The target was bacterial translation initiation factor IF-1, a small protein that binds the ribosome as protein synthesis begins. The site lay across several of its strands and the adjoining loops, and the binder was an antibody Fv with heavy and light chains.

Target sequence: MTKEATIKVEGKVLEPLPNAMFRVELDNGHKVLAHVSGKMRMHFIKILPGDKVTLELSPYDLSKGRIVYRYK

Starting design: VH: EVKLVESGGGLVQPGGSLRLACATSGFKFGDFSMSWVRQPPGKALEWLGFILPRSFFGTTEYSASVKGRFTISRDNSQSSLYLQMNTLRAEDSATYYCARTSLGQGGKMEYWGQGTLVTVSA VL: DIVMTQSPSSLAVSAGEKVTMNCKSSQSLKSFFNDKSYLAWYQQKPGQSPKLLIYWESNRESGVPDRFTGSGSGTDFALTISSVQAEDLAVYYCKQSGSRQTFGGGTKLEIK

In silico complex, binder last:
Amino acid sequence: MTKEATIKVEGKVLEPLPNAMFRVELDNGHKVLAHVSGKMRMHFIKILPGDKVTLELSPYDLSKGRIVYRYK
Amino acid sequence: EVKLVESGGGLVQPGGSLRLACATSGFKFGDFSMSWVRQPPGKALEWLGFILPRSFFGTTEYSASVKGRFTISRDNSQSSLYLQMNTLRAEDSATYYCARTSLGQGGKMEYWGQGTLVTVSA
Amino acid sequence: DIVMTQSPSSLAVSAGEKVTMNCKSSQSLKSFFNDKSYLAWYQQKPGQSPKLLIYWESNRESGVPDRFTGSGSGTDFALTISSVQAEDLAVYYCKQSGSRQTFGGGTKLEIK
């Protein structure tokens, strides 16, 4: 069994939520809850509404994701 | 109304192959994840795998018991789900169900077909 | 894979009685995001396909009678039927979906 099954998708940040979470609308129209990756947090990358981002999702729960990249 | 109907079951010899189909209606098939689940006579349910919607690239995941032998596919234009079963063994004898799965709602399987029986016998 | 253990394997009760059946996972099923567990309960009546009763540990699926209640903690879960009726004769399965999905072995409920 592979240890890391993730799906990379792109989306637009809609709004911040409590506990350092964000609501993100994927390019396919689905909305997910996401947190920022530890690597992005270590580099103090700020996420604002309207930002284009890349997320990693688990194929076992498509309602949750991890933001791993922010486009300029 | 949501309907799922499995077909293609039957008697097959060990080492053989069989292709099951699940015809669906009453919902936008391409927007939903789909699962295959089997149940040997008198035994517990066993999840076999799922296939994600088109919007998630039709990604598949399998149980360890069937990975490498079974392949899940879908034809969104015909609202149909498929299970290709190769290298069949006696322990694959079961009723096979398809189920609509909402992975964003805790992985619930909210609609099930009536099942199709596969018997693998020498 | 996450192992799901159900108990008891079977039980028989009279109509109108309250029953509780249990399901234990080999590891926590809690979702980080919503503090709920990836745990569902299915009912399978004789000769029928499974039917979803409960998802997210305690959320009742639409159309499921109020007498069915799911509860639990990250590894210990229960399905309670507050007043068993004759049509509740079935095998009940718990299932986890936090990873590759796995079912428990089932609890058979008989009505005296």
């Amino acid at each position: 069994m592979t240890k890391e099954a993730t799906i990379k998708v792109e989306g637009k940040v809609l709004e911040p939520l409590p506990n350092a979470m964000f609501r993100v609308e994927l390019d396919n129209g689905h909305k997910v809850l996401a947190h920022v990756s530890g690597k992005m947090r270590m580099h103090f990358i700020k996420i604002l509404p309207g930002d284009k981002v890349t997320l990693e999702l688990s194929p076992y729960d498509l309602s949750k994701g991890r933001i791993v990249y922010r486009y300029k | 109304e949501v309907k799922l109907v499995e077909s293609g079951g039957g008697l097959v010899q060990p080492g053989g192959s069989l292709r099951l189909a699940c015809a669906t209606s009453g919902f936008k098939f391409g927007d939903f994840s789909m699962s295959w689940v089997r149940q040997p006579p008198g035994k517990a349910l066993e999840w076999l795998g799922f296939i994600l919607p088109r919007s998630f690239f039709g990604t598949t995941e399998y149980s360890a018991s069937v990975k490498g032998r079974f392949t899940i596919s879908r034809d969104n234009s015909q609202s149909s789900l498929y299970l290709q079963m190769n290298t069949l063994r006696a322990e694959d004898s079961a009723t096979y169900y398809c189920a609509r799965t909402s992975l964003g709602q805790g992985g619930k399987m909210e609609y099930w077909g009536q099942g199709t029986l596969v018997t693998v016998s020498a | 894979d996450i192992v799901m253990t159900q108990s008891p394997s079977s039980l028989a009760v009279s109509a109108g009685e309250k029953v509780t059946m249990n399901c234990k996972s080999s590891q926590s099923l809690k979702s980080f995001f919503n503090d709920k567990s990836y745990l569902a309960w299915y009912q399978q009546k004789p000769g029928q396909s499974p039917k979803l009763l409960i998802y997210w540990e305690s959320n009742r699926e639409s159309g499921v009678p109020d007498r069915f209640t799911g509860s639990g903690s990250g590894t210990d879960f229960a399905l309670t039927i507050s007043s068993v009726q004759a049509e509740d004769l079935a095998v009940y399965y718990c299932k986890q979906s936090g990873s590759r999905q796995t079912f428990g072995g089932g609890t058979k409920l008989e009505i005296k």

All structures and outcomes described here are computed predictions, plausible but untested by experiment. Numbering runs sequentially along each chain, and residues not marked heavy or light belong to the target.

At the start, heavy Phe50, Leu52, Glu61 and Leu103 and light Tyr38 and Arg100 surrounded the target loop from Pro59 to Leu62. Heavy Ser55, Phe56 and Phe57 and light Phe33 reached neighboring surfaces. Each round was built on the running best and compared with it.

Round 1 made the substitution light Phe33Met in CDR-L1, where the phenylalanine lay against Met21, His35 and Lys64. Predicted binding was improved, and the variant became the running best. The methionine kept Met21 and Lys64 and exchanged His35 for Leu33, suggesting that a flexible hydrophobic chain fitted this patch better than a rigid ring.

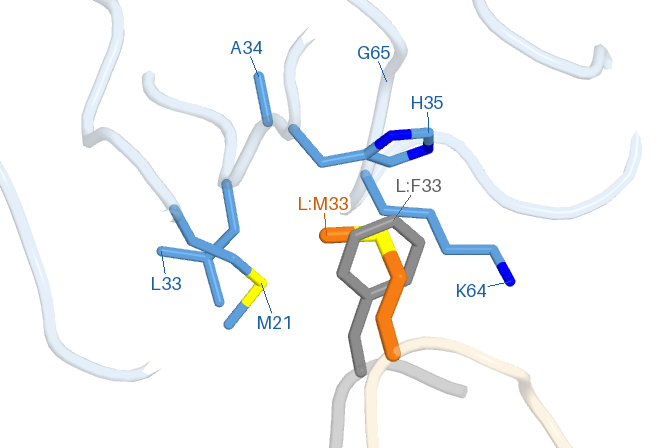
Light Phe33Met near Met21, Leu33, His35 and Lys64, with the old side chain gray, the new one orange and target residues blue. Each close-up shows one of several predicted models, with close polar atoms joined by dashes; the text counts only contacts that most of the models share.

Round 2 combined heavy Phe57Gln with light Tyr38Trp. The phenylalanine, in CDR-H2, touched Ile7, while the tyrosine, in CDR-L1, now hydrogen-bonded to Asp61 and Lys64. The pair was computed to be strongly unfavorable, leaving no reliable placement on the target. Either the lost hydrophobic contact or the exchange of a hydroxyl-bearing ring for a bulkier one could have been responsible.

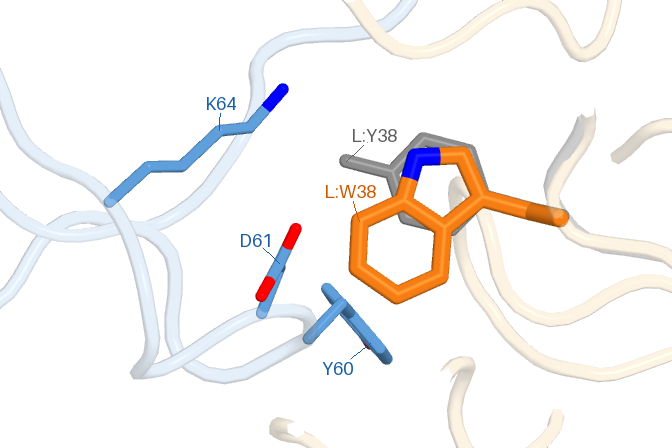
Light Tyr38Trp beside Tyr60, Asp61 and Lys64.

In round 3, heavy Ser55Glu replaced a CDR-H2 serine that rested against Asn28 and formed a backbone hydrogen bond with it. Predicted binding was greatly reduced, and the complex became uncertain. A backbone bond needs no particular side chain, but a long, charged one may have disturbed the close approach it required.

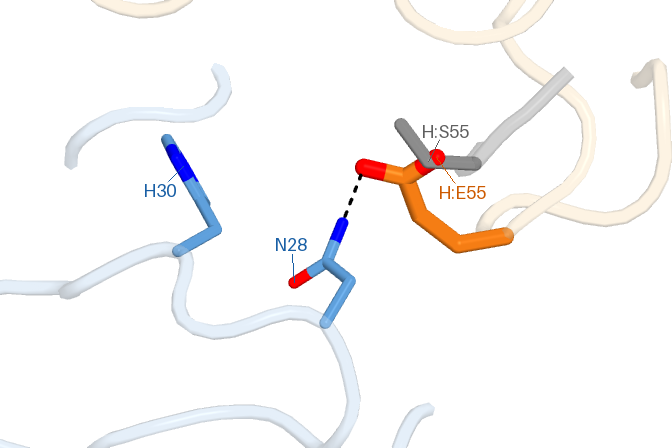
Heavy Ser55Glu beside Asn28 and His30.

Round 4 introduced heavy Gly30Glu at a CDR-H1 position with no persistent target contact. The substitution was predicted to be helpful and was kept. The glutamate also stayed clear of the target, and heavy Phe56 lost its contact with Leu57, so the contacts did not explain the gain.

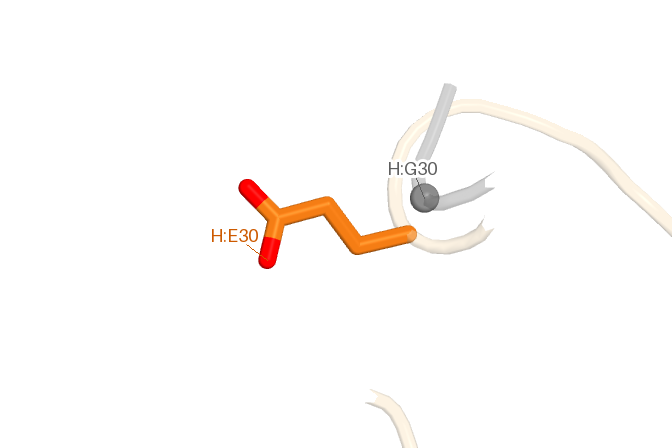
Heavy Gly30Glu, with no target residue close enough to be drawn.

Round 5 tested light Asn34Asp in CDR-L1, where the asparagine made no lasting contact with the target. The change was computed to be very unfavorable. No dependable arrangement of the complex emerged, and the asparagine had no interaction whose loss would account for this.

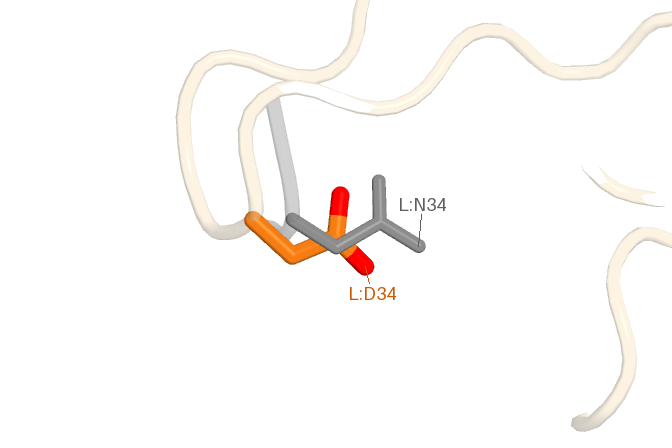
Light Asn34Asp, with no target residue within drawing range.

Round 6 paired heavy Gly58Ser with heavy Gly104Phe. The first glycine, in CDR-H2, had no regular target contact, and the second, in CDR-H3, only grazed Asp61, Leu62 and Ser63. Predicted binding was improved, and both substitutions were carried forward. The serine remained off the target, whereas the phenylalanine settled against His30, Leu62 and Ser63, and heavy Phe56 regained Leu57. The ring probably filled empty space, although this round could not separate the two effects.

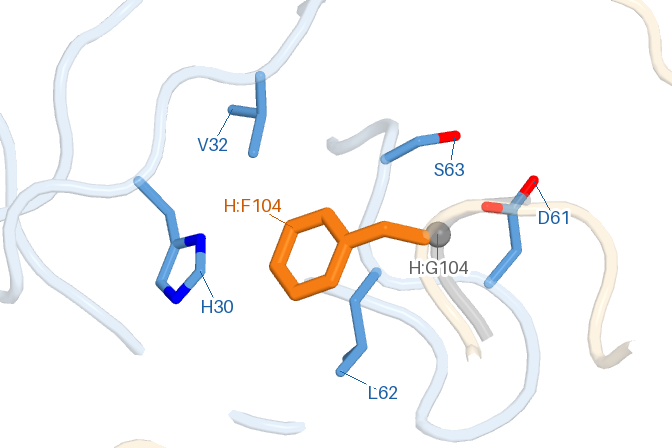
Heavy Gly104Phe among His30, Val32, Asp61, Leu62 and Ser63.

In round 7, heavy Ser55Gln/light Tyr38Phe altered the serine next to Asn28 and the tyrosine bonded to Asp61 and Lys64. The combination was predicted to be very harmful, and the Fv could not be placed with confidence. Phenylalanine lacks the hydrogen-bonding hydroxyl, and glutamine is about as long as the glutamate of round 3, so either could have contributed.

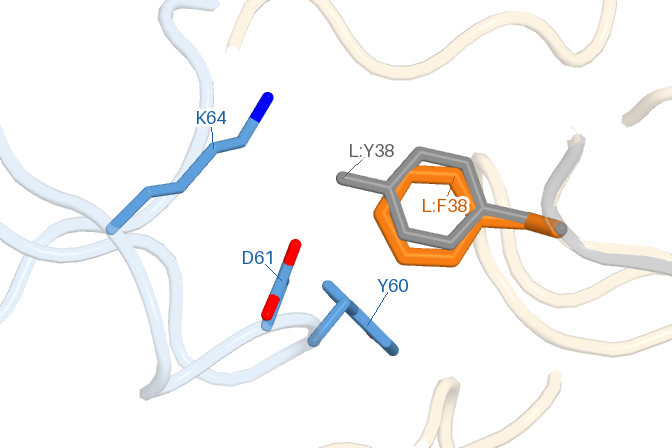
Light Tyr38Phe next to Tyr60, Asp61 and Lys64.

Round 8 made heavy Phe104Leu, replacing the ring that contacted His30, Leu62 and Ser63. Predicted binding was sharply reduced. Leucine still met Leu62 and Ser63 but no longer reached His30. Hydrophobic character alone thus seemed insufficient, and the result pointed to a real contribution from the phenylalanine.

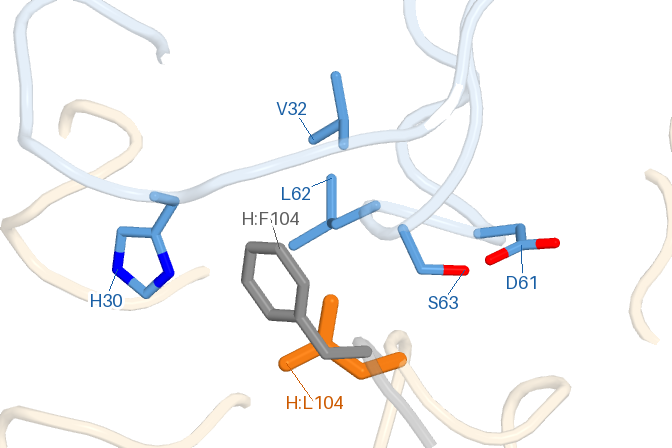
Heavy Phe104Leu with His30, Val32, Leu62 and Ser63.

Round 9 joined heavy Leu52Val to light Ser99Tyr. The leucine, in CDR-H2, lay against Pro59 and Leu62, and the serine, in CDR-L3, brushed Tyr60. Together they were computed to be highly unfavorable, with no well-defined complex. The shorter valine may have left a gap, or the tyrosine may have crowded the interface.

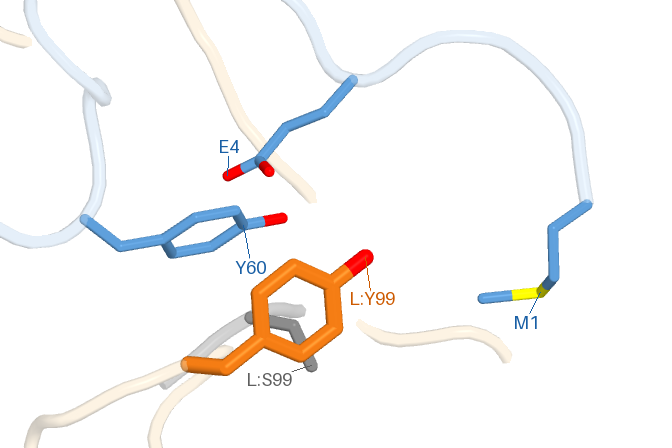
Light Ser99Tyr near Met1, Glu4 and Tyr60.

Heavy Leu52Ser, in round 10, changed the same neighbor of Pro59 and Leu62 on its own. Predicted binding was much reduced, and the position of the Fv became uncertain. A small polar side chain presumably could not cover these nonpolar residues.

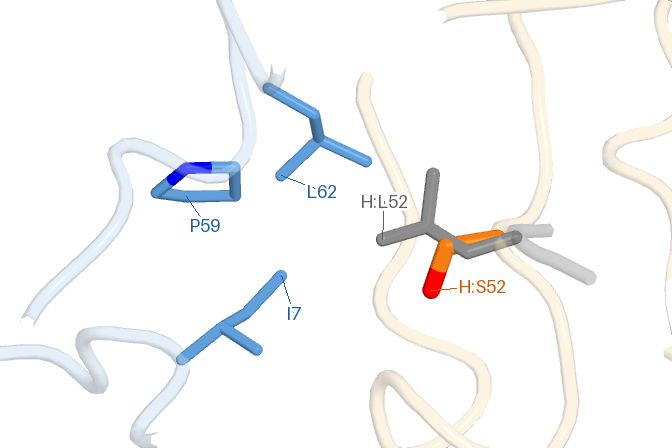
Heavy Leu52Ser facing Ile7, Pro59 and Leu62.

Round 11 tested heavy Phe56Met in CDR-H2, where the ring sat among Val9, Leu26, His30, Leu57 and Leu62. The substitution was predicted to be severely harmful and gave no trustworthy bound structure. This largely hydrophobic pocket probably needed a broad, rigid side chain that the slender methionine could not imitate.

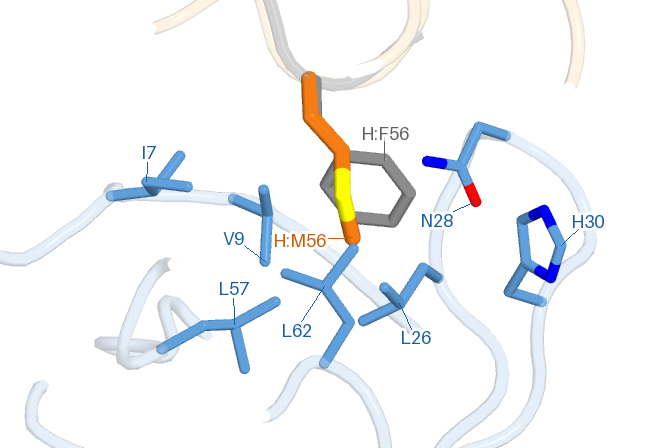
Heavy Phe56Met among Val9, Leu26, His30, Leu57 and Leu62.

In round 12, heavy Leu52Ile exchanged the leucine touching Pro59 and Leu62 for its isomer. Predicted binding was essentially unchanged, and the running best kept leucine. Isoleucine held Leu62 but not Pro59, suggesting that hydrophobic volume mattered more here than exact shape.

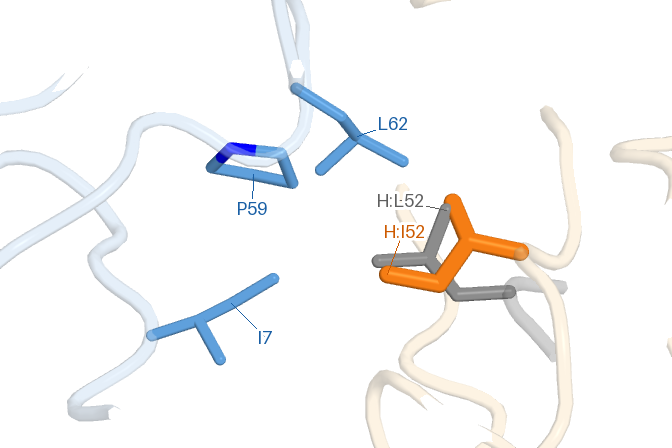
Heavy Leu52Ile facing Ile7, Pro59 and Leu62.

Round 13 combined heavy Phe56Leu, at the ring in the pocket around Leu26 and Leu57, with light Ser97Asn, at a CDR-L3 serine in marginal contact with Tyr60. The pair was computed to be strongly unfavorable, and the binding geometry was unresolved. An underfilled pocket would agree with round 11, although the asparagine could also have interfered.

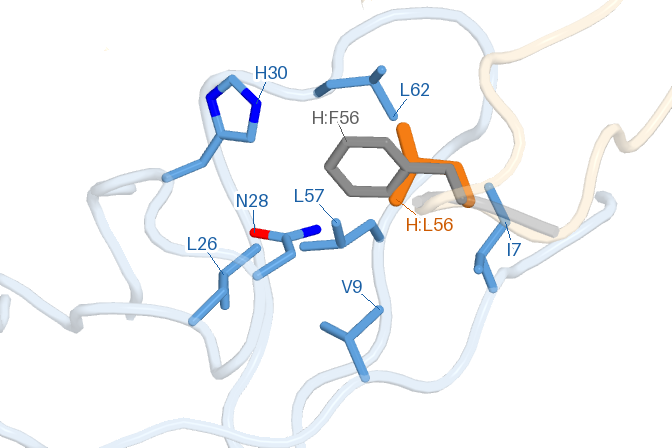
Heavy Phe56Leu with Val9, Leu26, His30, Leu57 and Leu62.

Round 14 made heavy Phe50Trp/Phe56Tyr in CDR-H2. The first ring lay on Pro59 and Tyr60, and the second occupied the pocket. Predicted binding was greatly reduced, with no credible placement, even though both residues stayed aromatic. Tryptophan may have been too large, or the tyrosine hydroxyl may have been costly to bury.

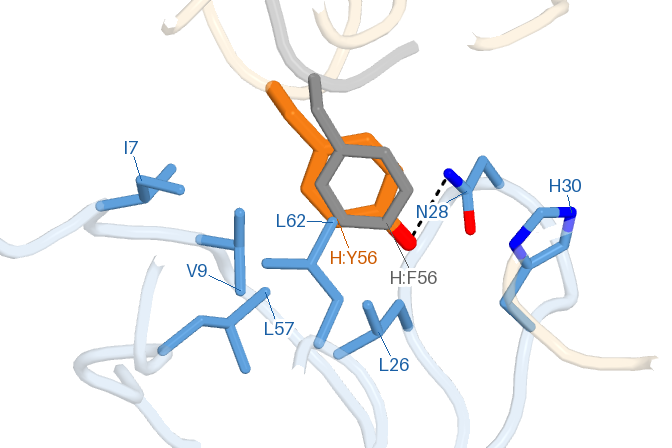
Heavy Phe56Tyr surrounded by Val9, Leu26, His30, Leu57 and Leu62.

Round 15 introduced light Ser99Phe alone, at the serine that skimmed Tyr60. It was predicted to be very harmful, and the complex could not be modelled reliably. As in round 9, a large ring may have lacked room beside the target loop.

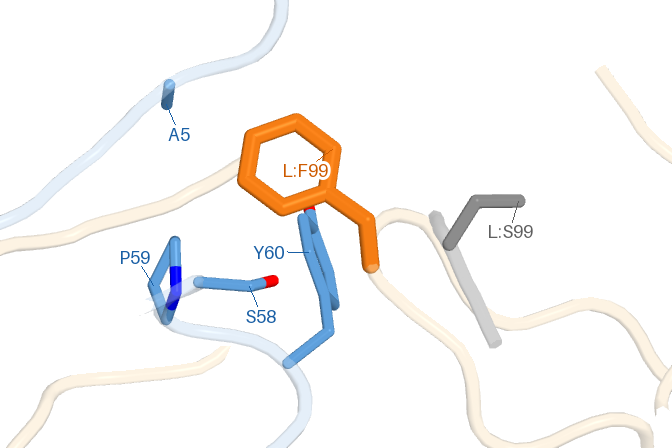
Light Ser99Phe near Ala5, Ser58, Pro59 and Tyr60.

In round 16, heavy Phe104His replaced the side chain against His30, Leu62 and Ser63. Predicted binding was reduced, though less than with leucine. Histidine likewise kept Leu62 and Ser63 and lost His30. A flat ring may have preserved part of the fit, with this smaller, more polar one doing so incompletely.

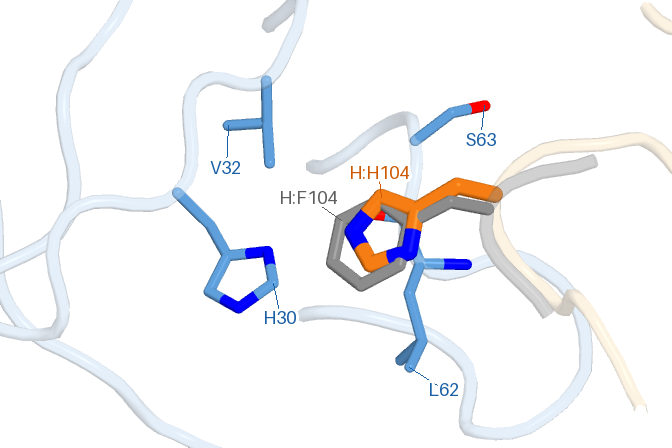
Heavy Phe104His beside His30, Val32, Leu62 and Ser63.

Round 17 tested light Asn34Asp on the current running best, in which the asparagine still had no consistent target contact. The substitution was computed to be favorable and was kept. The aspartate lay against Lys64 and formed a salt bridge with it, while light Tyr38 gave up its hydrogen bond to that lysine. Only heavy Gly58Ser/Gly104Phe distinguished this background from that of round 5, so those substitutions may have steadied the complex enough for the charges to pair.

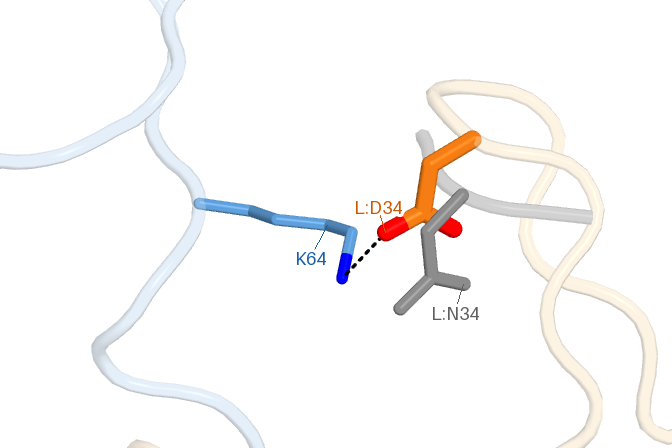
Light Asn34Asp with Lys64.

The round 17 design was the best overall, carrying heavy Gly30Glu/Gly58Ser/Gly104Phe and light Phe33Met/Asn34Asp. Its predicted binding was greatly improved over the start, and its interface was modelled with confidence.

Final design: VH: EVKLVESGGGLVQPGGSLRLACATSGFKFEDFSMSWVRQPPGKALEWLGFILPRSFFSTTEYSASVKGRFTISRDNSQSSLYLQMNTLRAEDSATYYCARTSLFQGGKMEYWGQGTLVTVSA VL: DIVMTQSPSSLAVSAGEKVTMNCKSSQSLKSFMDDKSYLAWYQQKPGQSPKLLIYWESNRESGVPDRFTGSGSGTDFALTISSVQAEDLAVYYCKQSGSRQTFGGGTKLEIK

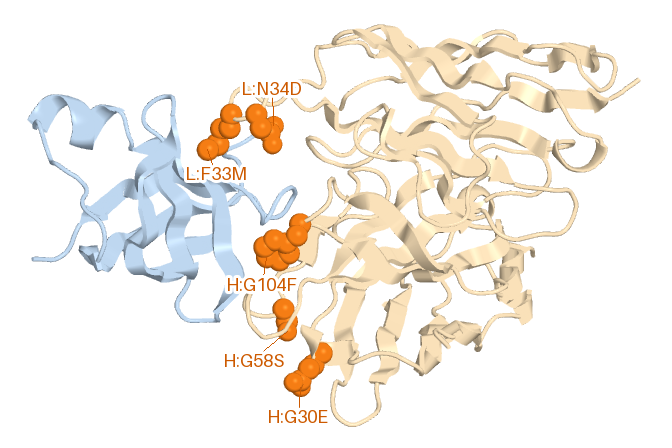
The whole final complex, with the target pale blue, the binder pale orange and side chains that differ from the start as orange spheres.

The predictions favored a closely fitted hydrophobic surface around Leu62. This called for phenylalanine at heavy 56 in the pocket lined by Leu26, His30 and Leu57, phenylalanine at heavy 104 reaching His30, and leucine or isoleucine at heavy 52. Nearby, they favored a flexible methionine at light 33 over Met21 and Leu33. Aspartate at light 34, opposite Lys64, was favored only with the heavy 58 and 104 substitutions present, and glutamate at heavy 30 was favored for no evident reason.

Heavy Phe50 on Pro59 and Tyr60, heavy Phe57 on Ile7 and light Tyr38 bonded to Asp61 also appeared worth keeping, though none was changed alone. Heavy Glu61 and Leu103 held the same target loop but were never varied. The predictions argued against smaller or more polar replacements at heavy 56 and 104, serine at heavy 52, long side chains at heavy 55 beside Asn28, and large rings at light 99 beside Tyr60.